Nanobody mutants against a Ruminococcus acyl carrier protein

The target was an acyl carrier protein from Ruminococcus: MEKKLIDEKLRKILKDNTLMALCDENVKESSDLVEDLGLDSLTLVSFISDVEDELDIEFELDELSTDIIGKYGSLLELAENKINNKE

The starting nanobody, numbered sequentially along its chain, was: QVQLVESGGGLVQAGGSLRLSCAASGYSIEYFNMGWFRQAPGKEREGVAAMRSDGRLILYADSVKGRFTISRDKGKNTVYLQMDSLKPEDTATYYCAALSARRGPGREIQWGQGTQVTVSS

All structures and binding changes were computed by a model, not measured in experiments.

The first mutant had tyrosine in place of Asn33 in CDR1 and lysine in place of Arg107 in CDR3. Asn33 had touched the target's Val45, while Arg107 had hydrogen-bonded to its Ser46 and paired with its Asp50. Predicted binding was about the same, so the starting design remained the baseline. Tyr33 spread over target Leu42, Val45, Ser46 and Ser49, but Lys107 lost the salt bridge, perhaps cancelling a gain.

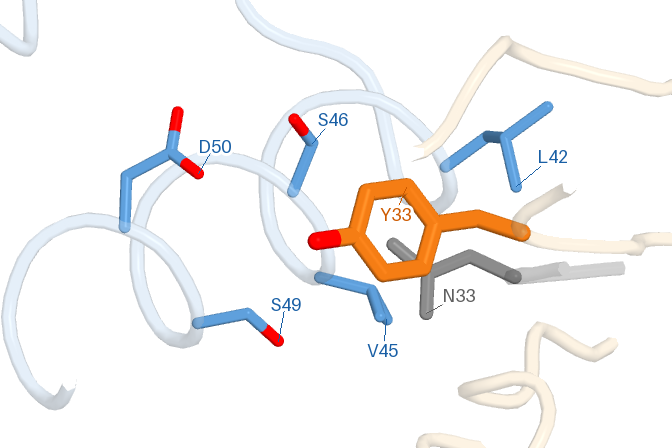
Tyrosine (orange) in place of Asn33 (gray), with target residues including Leu42, Val45 and Ser49 in blue. The close-ups each come from a single predicted structure, whose polar contacts are dashed; the discussion ignores those that don't recur across predictions.

Next came asparagine in place of Gly35 in CDR1, which had grazed target Leu42, and tyrosine in place of Arg52 in CDR2, which had contacted target Val45 and Glu52. Predicted binding was far weaker. The model found no reliable placement, leaving no contacts to explain the loss.

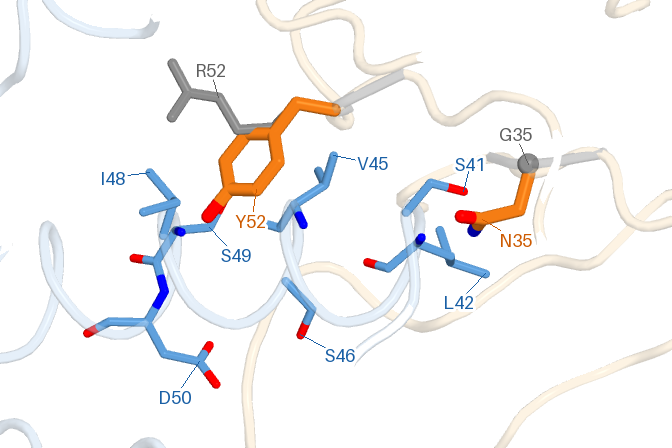
Binder Tyr52 and Asn35, overlaid on the baseline pose near target Leu42, Val45 and Ser49.

Isoleucine in place of Met34 in CDR1 was combined with glutamine in place of Arg56 in CDR2. The methionine had hardly reached target Leu42, and the arginine had formed a salt bridge with target Glu58. The mutant was level with the baseline by the score and was not kept. Ile34 stayed marginal and Gln56 only brushed target Leu61, suggesting that the bridge mattered little in this background.

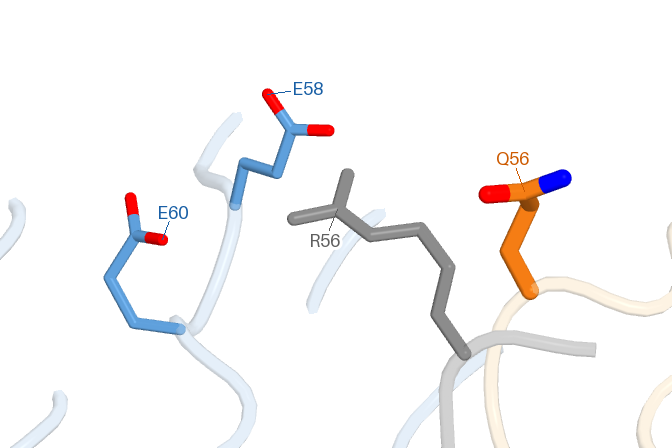
Glutamine in place of Arg56, with target Glu58 and Glu60.

Another mutant carried valine in place of Leu59 in CDR2 and methionine in place of Ile109 in CDR3. Leu59 had rested against target Leu44, Val45 and Ile69, and Ile109 against target Leu42. The pair was predicted to strengthen binding and entered the baseline. Val59 sat against target Ser41 and Val45, while Met109 stayed on Leu42. The hydrophobic fit may have improved, though neither mutation could be credited alone.

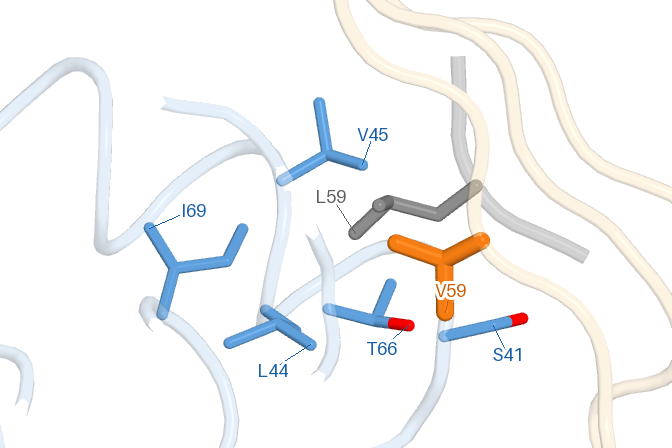
Valine in place of Leu59, with target Ser41, Leu44, Val45 and Ile69.

Aspartate in place of Gly35, at the edge of target Leu42, came with valine in place of Leu57, a CDR2 residue lying against target Val45, Ile48 and Leu64. By the model, this mutant was much less likely to bind, and its position was uncertain. Burying a charge or shortening a hydrophobic side chain could each have been responsible.

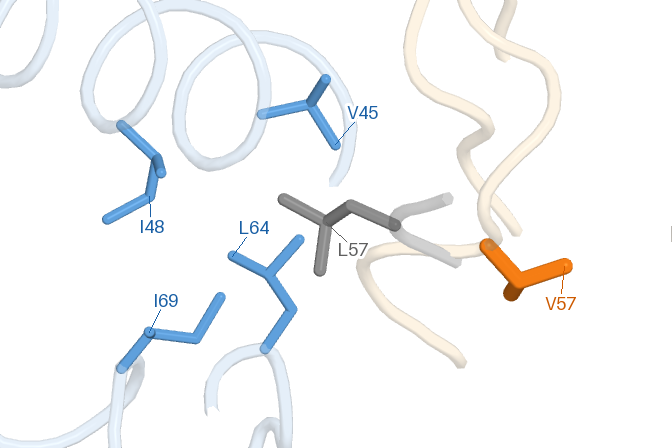
Valine in place of Leu57, overlaid on the baseline pose with target Val45, Ile48, Leu64 and Ile69.

Isoleucine in place of Arg56 and tryptophan in place of Met109 altered the partners of target Glu58 and Leu42, respectively. The result was far inferior by the score, with no dependable complex. Since glutamine had been tolerated at position 56, the bulky tryptophan was a plausible cause, though it was not tested separately.

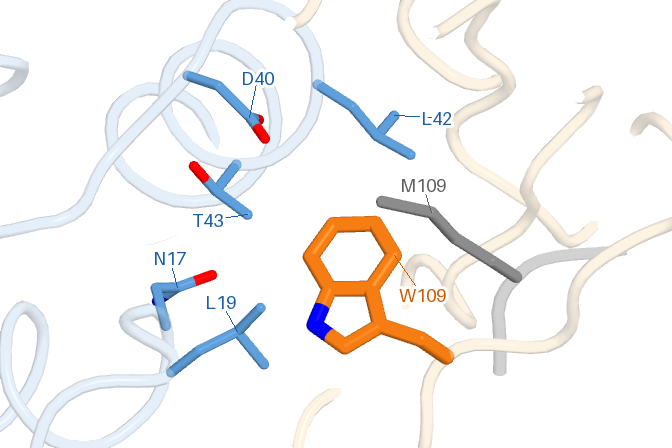
Tryptophan in place of Met109, with target Asp40, Leu42 and Thr43.

In CDR1, tryptophan in place of Asn33 accompanied phenylalanine in place of Gly35. The old residues had touched target Val45 and, faintly, Leu42. These mutations were predicted to weaken binding greatly, and no convincing arrangement emerged. Two large rings may have crowded the target helix.

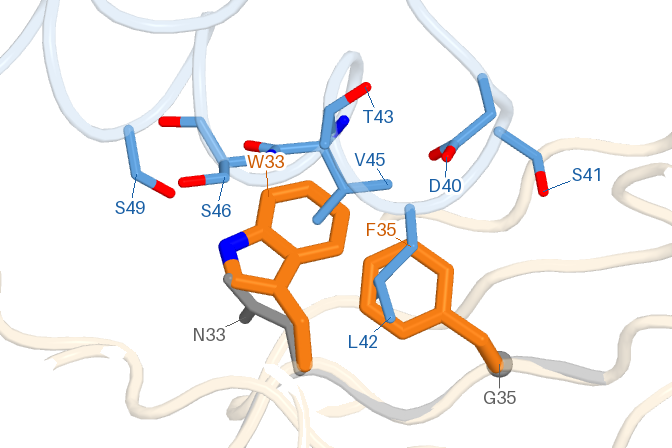
Binder Trp33 and Phe35, overlaid on the baseline pose near target Leu42, Val45 and Ser46.

A single mutation put arginine in place of Met109, which had leaned on target Leu42. Predicted binding was stronger, and this became the baseline. Arg109 kept that contact and added a salt bridge to target Asp40, probably helping because its long aliphatic stem and charged tip suited both neighbors. Elsewhere, binder Asn33 took over from Arg107 in hydrogen-bonding to target Ser46, and binder Arg56 bonded to the backbone of target Phe59.

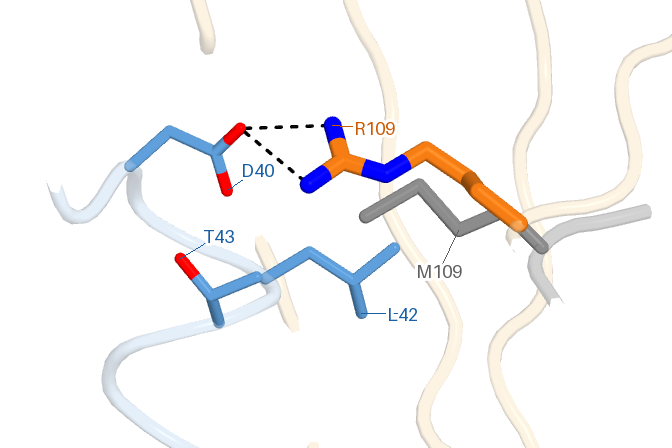
Arginine in place of Met109, with target Asp40, Leu42 and Thr43.

CDR2 then received asparagine in place of Arg52 and isoleucine in place of Leu57. Arg52 had paired with target Glu52, and Leu57 had covered target Val45, Ile48, Leu64 and Ile69. This mutant was superior by the score, and both mutations were carried forward. Asn52 touched target Val45 and hydrogen-bonded to Ser49, while Ile57 met target Val45, Ile48, Ser49 and Leu64. Binder Arg56 picked up the bridge to Glu52, so the loop may have gained a closer fit without giving up that charge pairing.

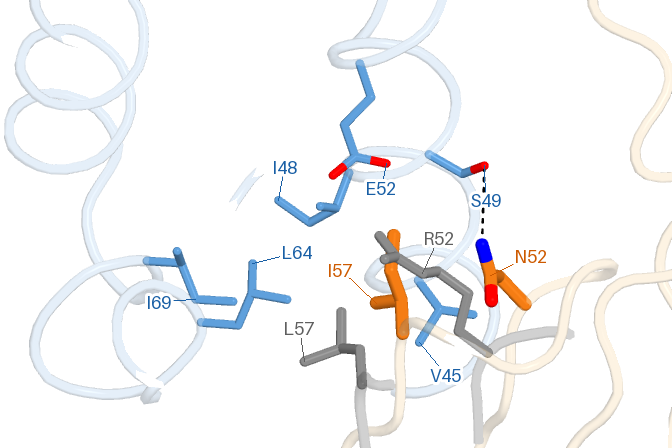
Binder Ile57 and Asn52, with target Val45, Ile48, Ser49, Glu52 and Leu64.

Tyrosine in place of Asn33 returned, this time with lysine in place of Arg56. Asn33 had lain against target Ser46, and Arg56 had held target Glu52, Glu58 and the Phe59 backbone. Predicted binding was much weaker. Tyr33 touched target Val45, Ser46 and Ser49, but Lys56 found no lasting partner. Tyrosine had been tolerated earlier, so losing the arginine's now broader network seemed the likelier cause.

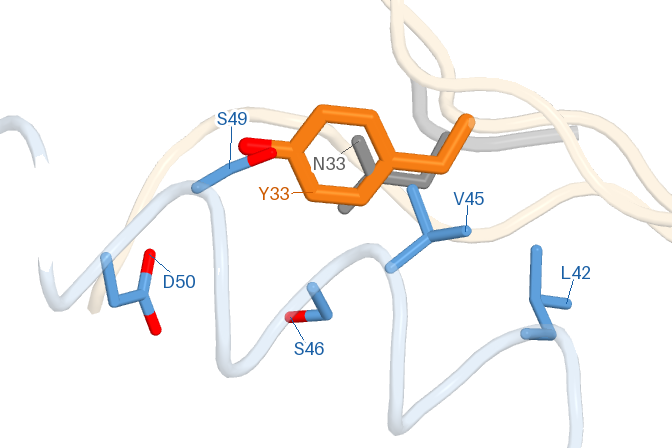
Tyrosine in place of Asn33, with target Val45, Ser46 and Ser49.

Arginine in place of Asn52 was paired with glycine in place of Arg56. The asparagine had engaged target Val45 and Ser49, and Arg56 the target's Glu52, Glu58 and Phe59. The model rated binding far less likely and could not settle on a complex. Both sets of CDR2 contacts may have been disrupted.

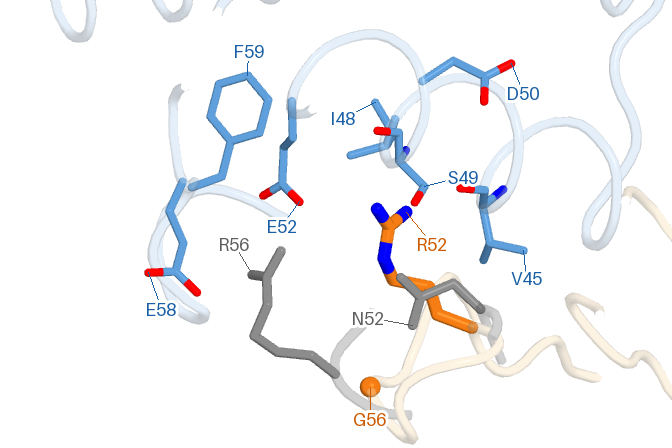
Binder Arg52 and Gly56, overlaid on the baseline pose near target Ser49, Glu52 and Glu58.

In CDR3, asparagine went in place of Arg103, which had touched target Asp50 and formed a salt bridge with Glu54. Predicted binding was essentially unchanged, and the baseline stood. Asn103 made no consistent contact, but binder Arg102 settled against Asp50, possibly compensating.

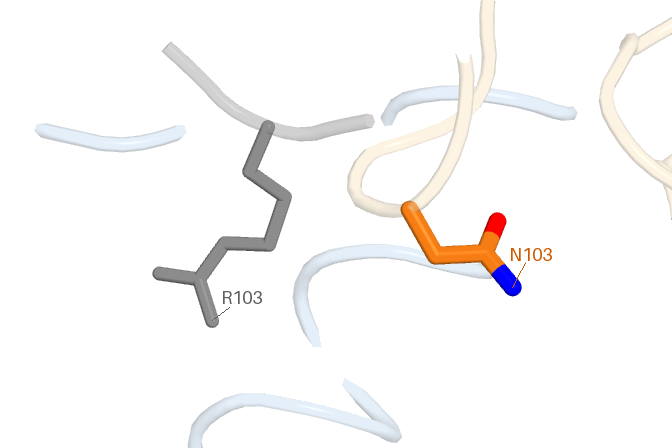
Asparagine in place of Arg103, with the old binder overlaid on the new pose and no target residue near enough to draw.

Lysine in place of Asn33, the neighbor of target Ser46, was tested alone. It proved far inferior by the score. Lys33 reached target Ser49 and paired with Glu52, while binder Arg109 came away from target Leu42. The new salt bridge apparently did not make up for disturbed packing.

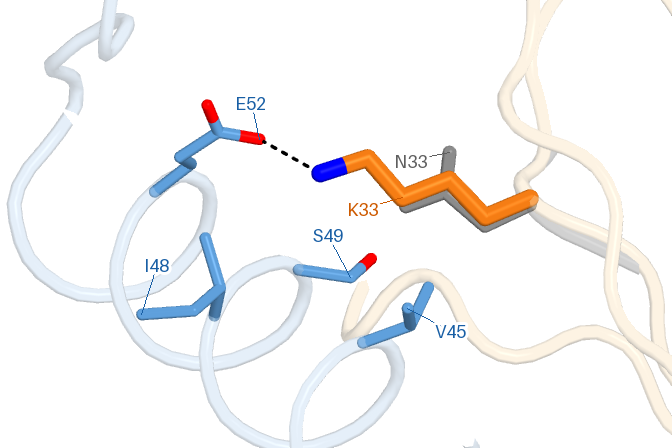
Lysine in place of Asn33 near target Ser49 and Glu52, with the old binder overlaid on the new pose.

Arginine in place of Asn52 and isoleucine in place of Arg109 restored two starting residues. Asn52 had contacted target Val45 and Ser49, and Arg109 target Asp40 and Leu42. Together they were predicted to weaken binding sharply. Arg52 regained target Glu52 and Ile109 kept Leu42, but the bonds to Ser49 and Asp40 were gone, and binder Ile57 lost target Val45 and Ile48. Any of these losses could have contributed.

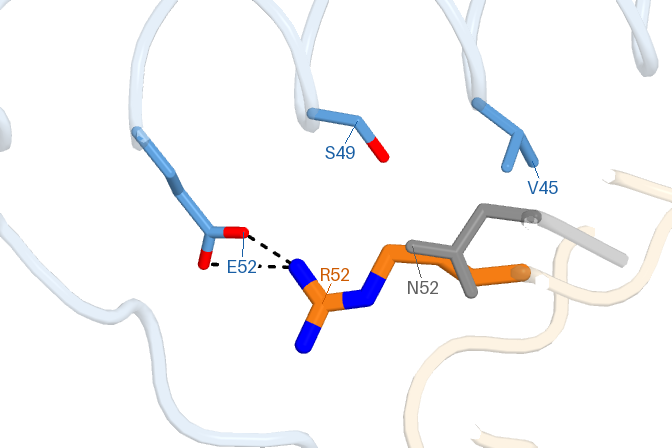
Arginine in place of Asn52, with target Val45, Ser49 and Glu52.

Valine in place of Met51, a CDR2 residue that had skimmed target Val45, came with isoleucine in place of Asn52, the partner of target Val45 and Ser49. The mutant was much less likely to bind, by the model, and had no trustworthy placement. Isoleucine's side chain could not hydrogen-bond to Ser49, which offered one possible explanation.

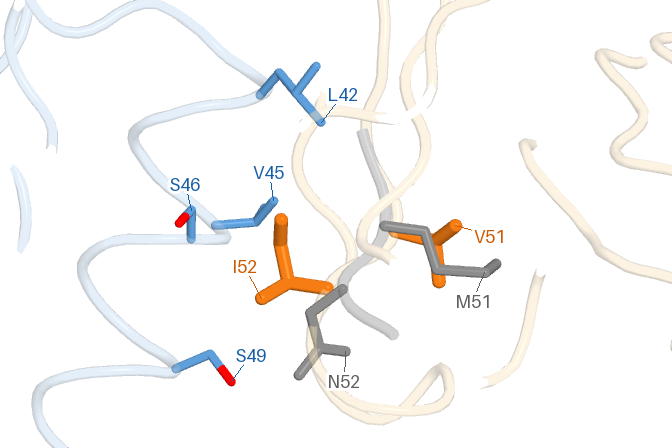
Binder Ile52 and Val51, overlaid on the baseline pose near target Val45 and Ser49.

Proline in place of Leu99 changed a CDR3 residue that had rested on target Leu42. Predicted binding became far weaker. Pro99 made no stable contact, and binder Arg103 lost target Asp50 and Glu54. Proline probably removed hydrophobic cover and may also have reshaped the loop.

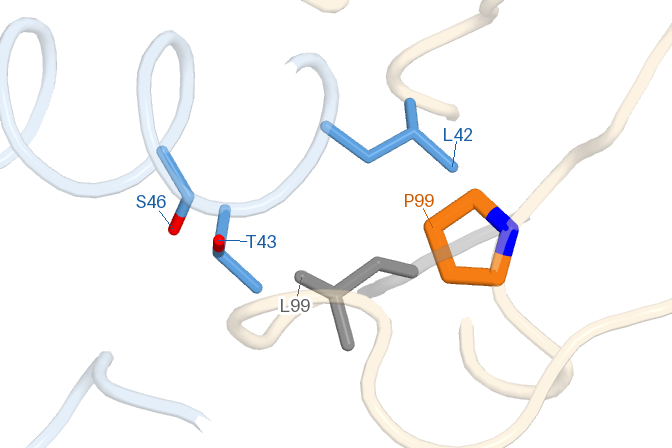
Proline in place of Leu99, with target Leu42, Thr43 and Ser46.

The best design carried Asn52, Ile57, Val59 and Arg109, with a confidently modelled interface and far stronger predicted binding than the start: QVQLVESGGGLVQAGGSLRLSCAASGYSIEYFNMGWFRQAPGKEREGVAAMNSDGRIIVYADSVKGRFTISRDKGKNTVYLQMDSLKPEDTATYYCAALSARRGPGRERQWGQGTQVTVSS

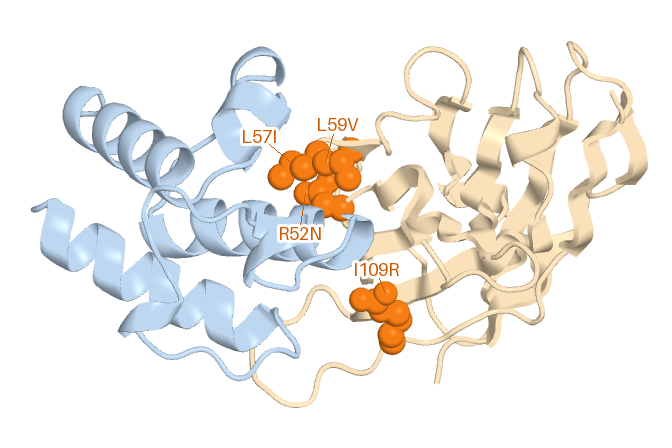
The final complex, with the target pale blue, the binder pale orange and the side chains that differ from the start as orange spheres.

Overall, the predictions favored hydrophobic cover for the target's helical patch around Leu42, Val45 and Ile48, supplied by binder Ala50, Ile57, Val59, Leu99 and framework Phe37. Beside it they favored small polar side chains, with binder Asn33 at target Ser46 and binder Asn52 at target Ser49. Arginines suited the acidic rim: binder Arg109 met target Asp40, Arg56 met Glu52 and Glu58, and Arg107 met Asp50. Only the gain from Arg109 was isolated by a single mutation, and binder Arg103 appeared dispensable.

The predictions disfavored lysine at binder position 33 and proline at 99. On the less certain evidence of paired mutations, they also argued against replacing Gly35, putting tryptophan at 109, enlarging Asn52, or removing Arg56 once it held both glutamates. An added salt bridge seemed to help only when the hydrophobic packing survived.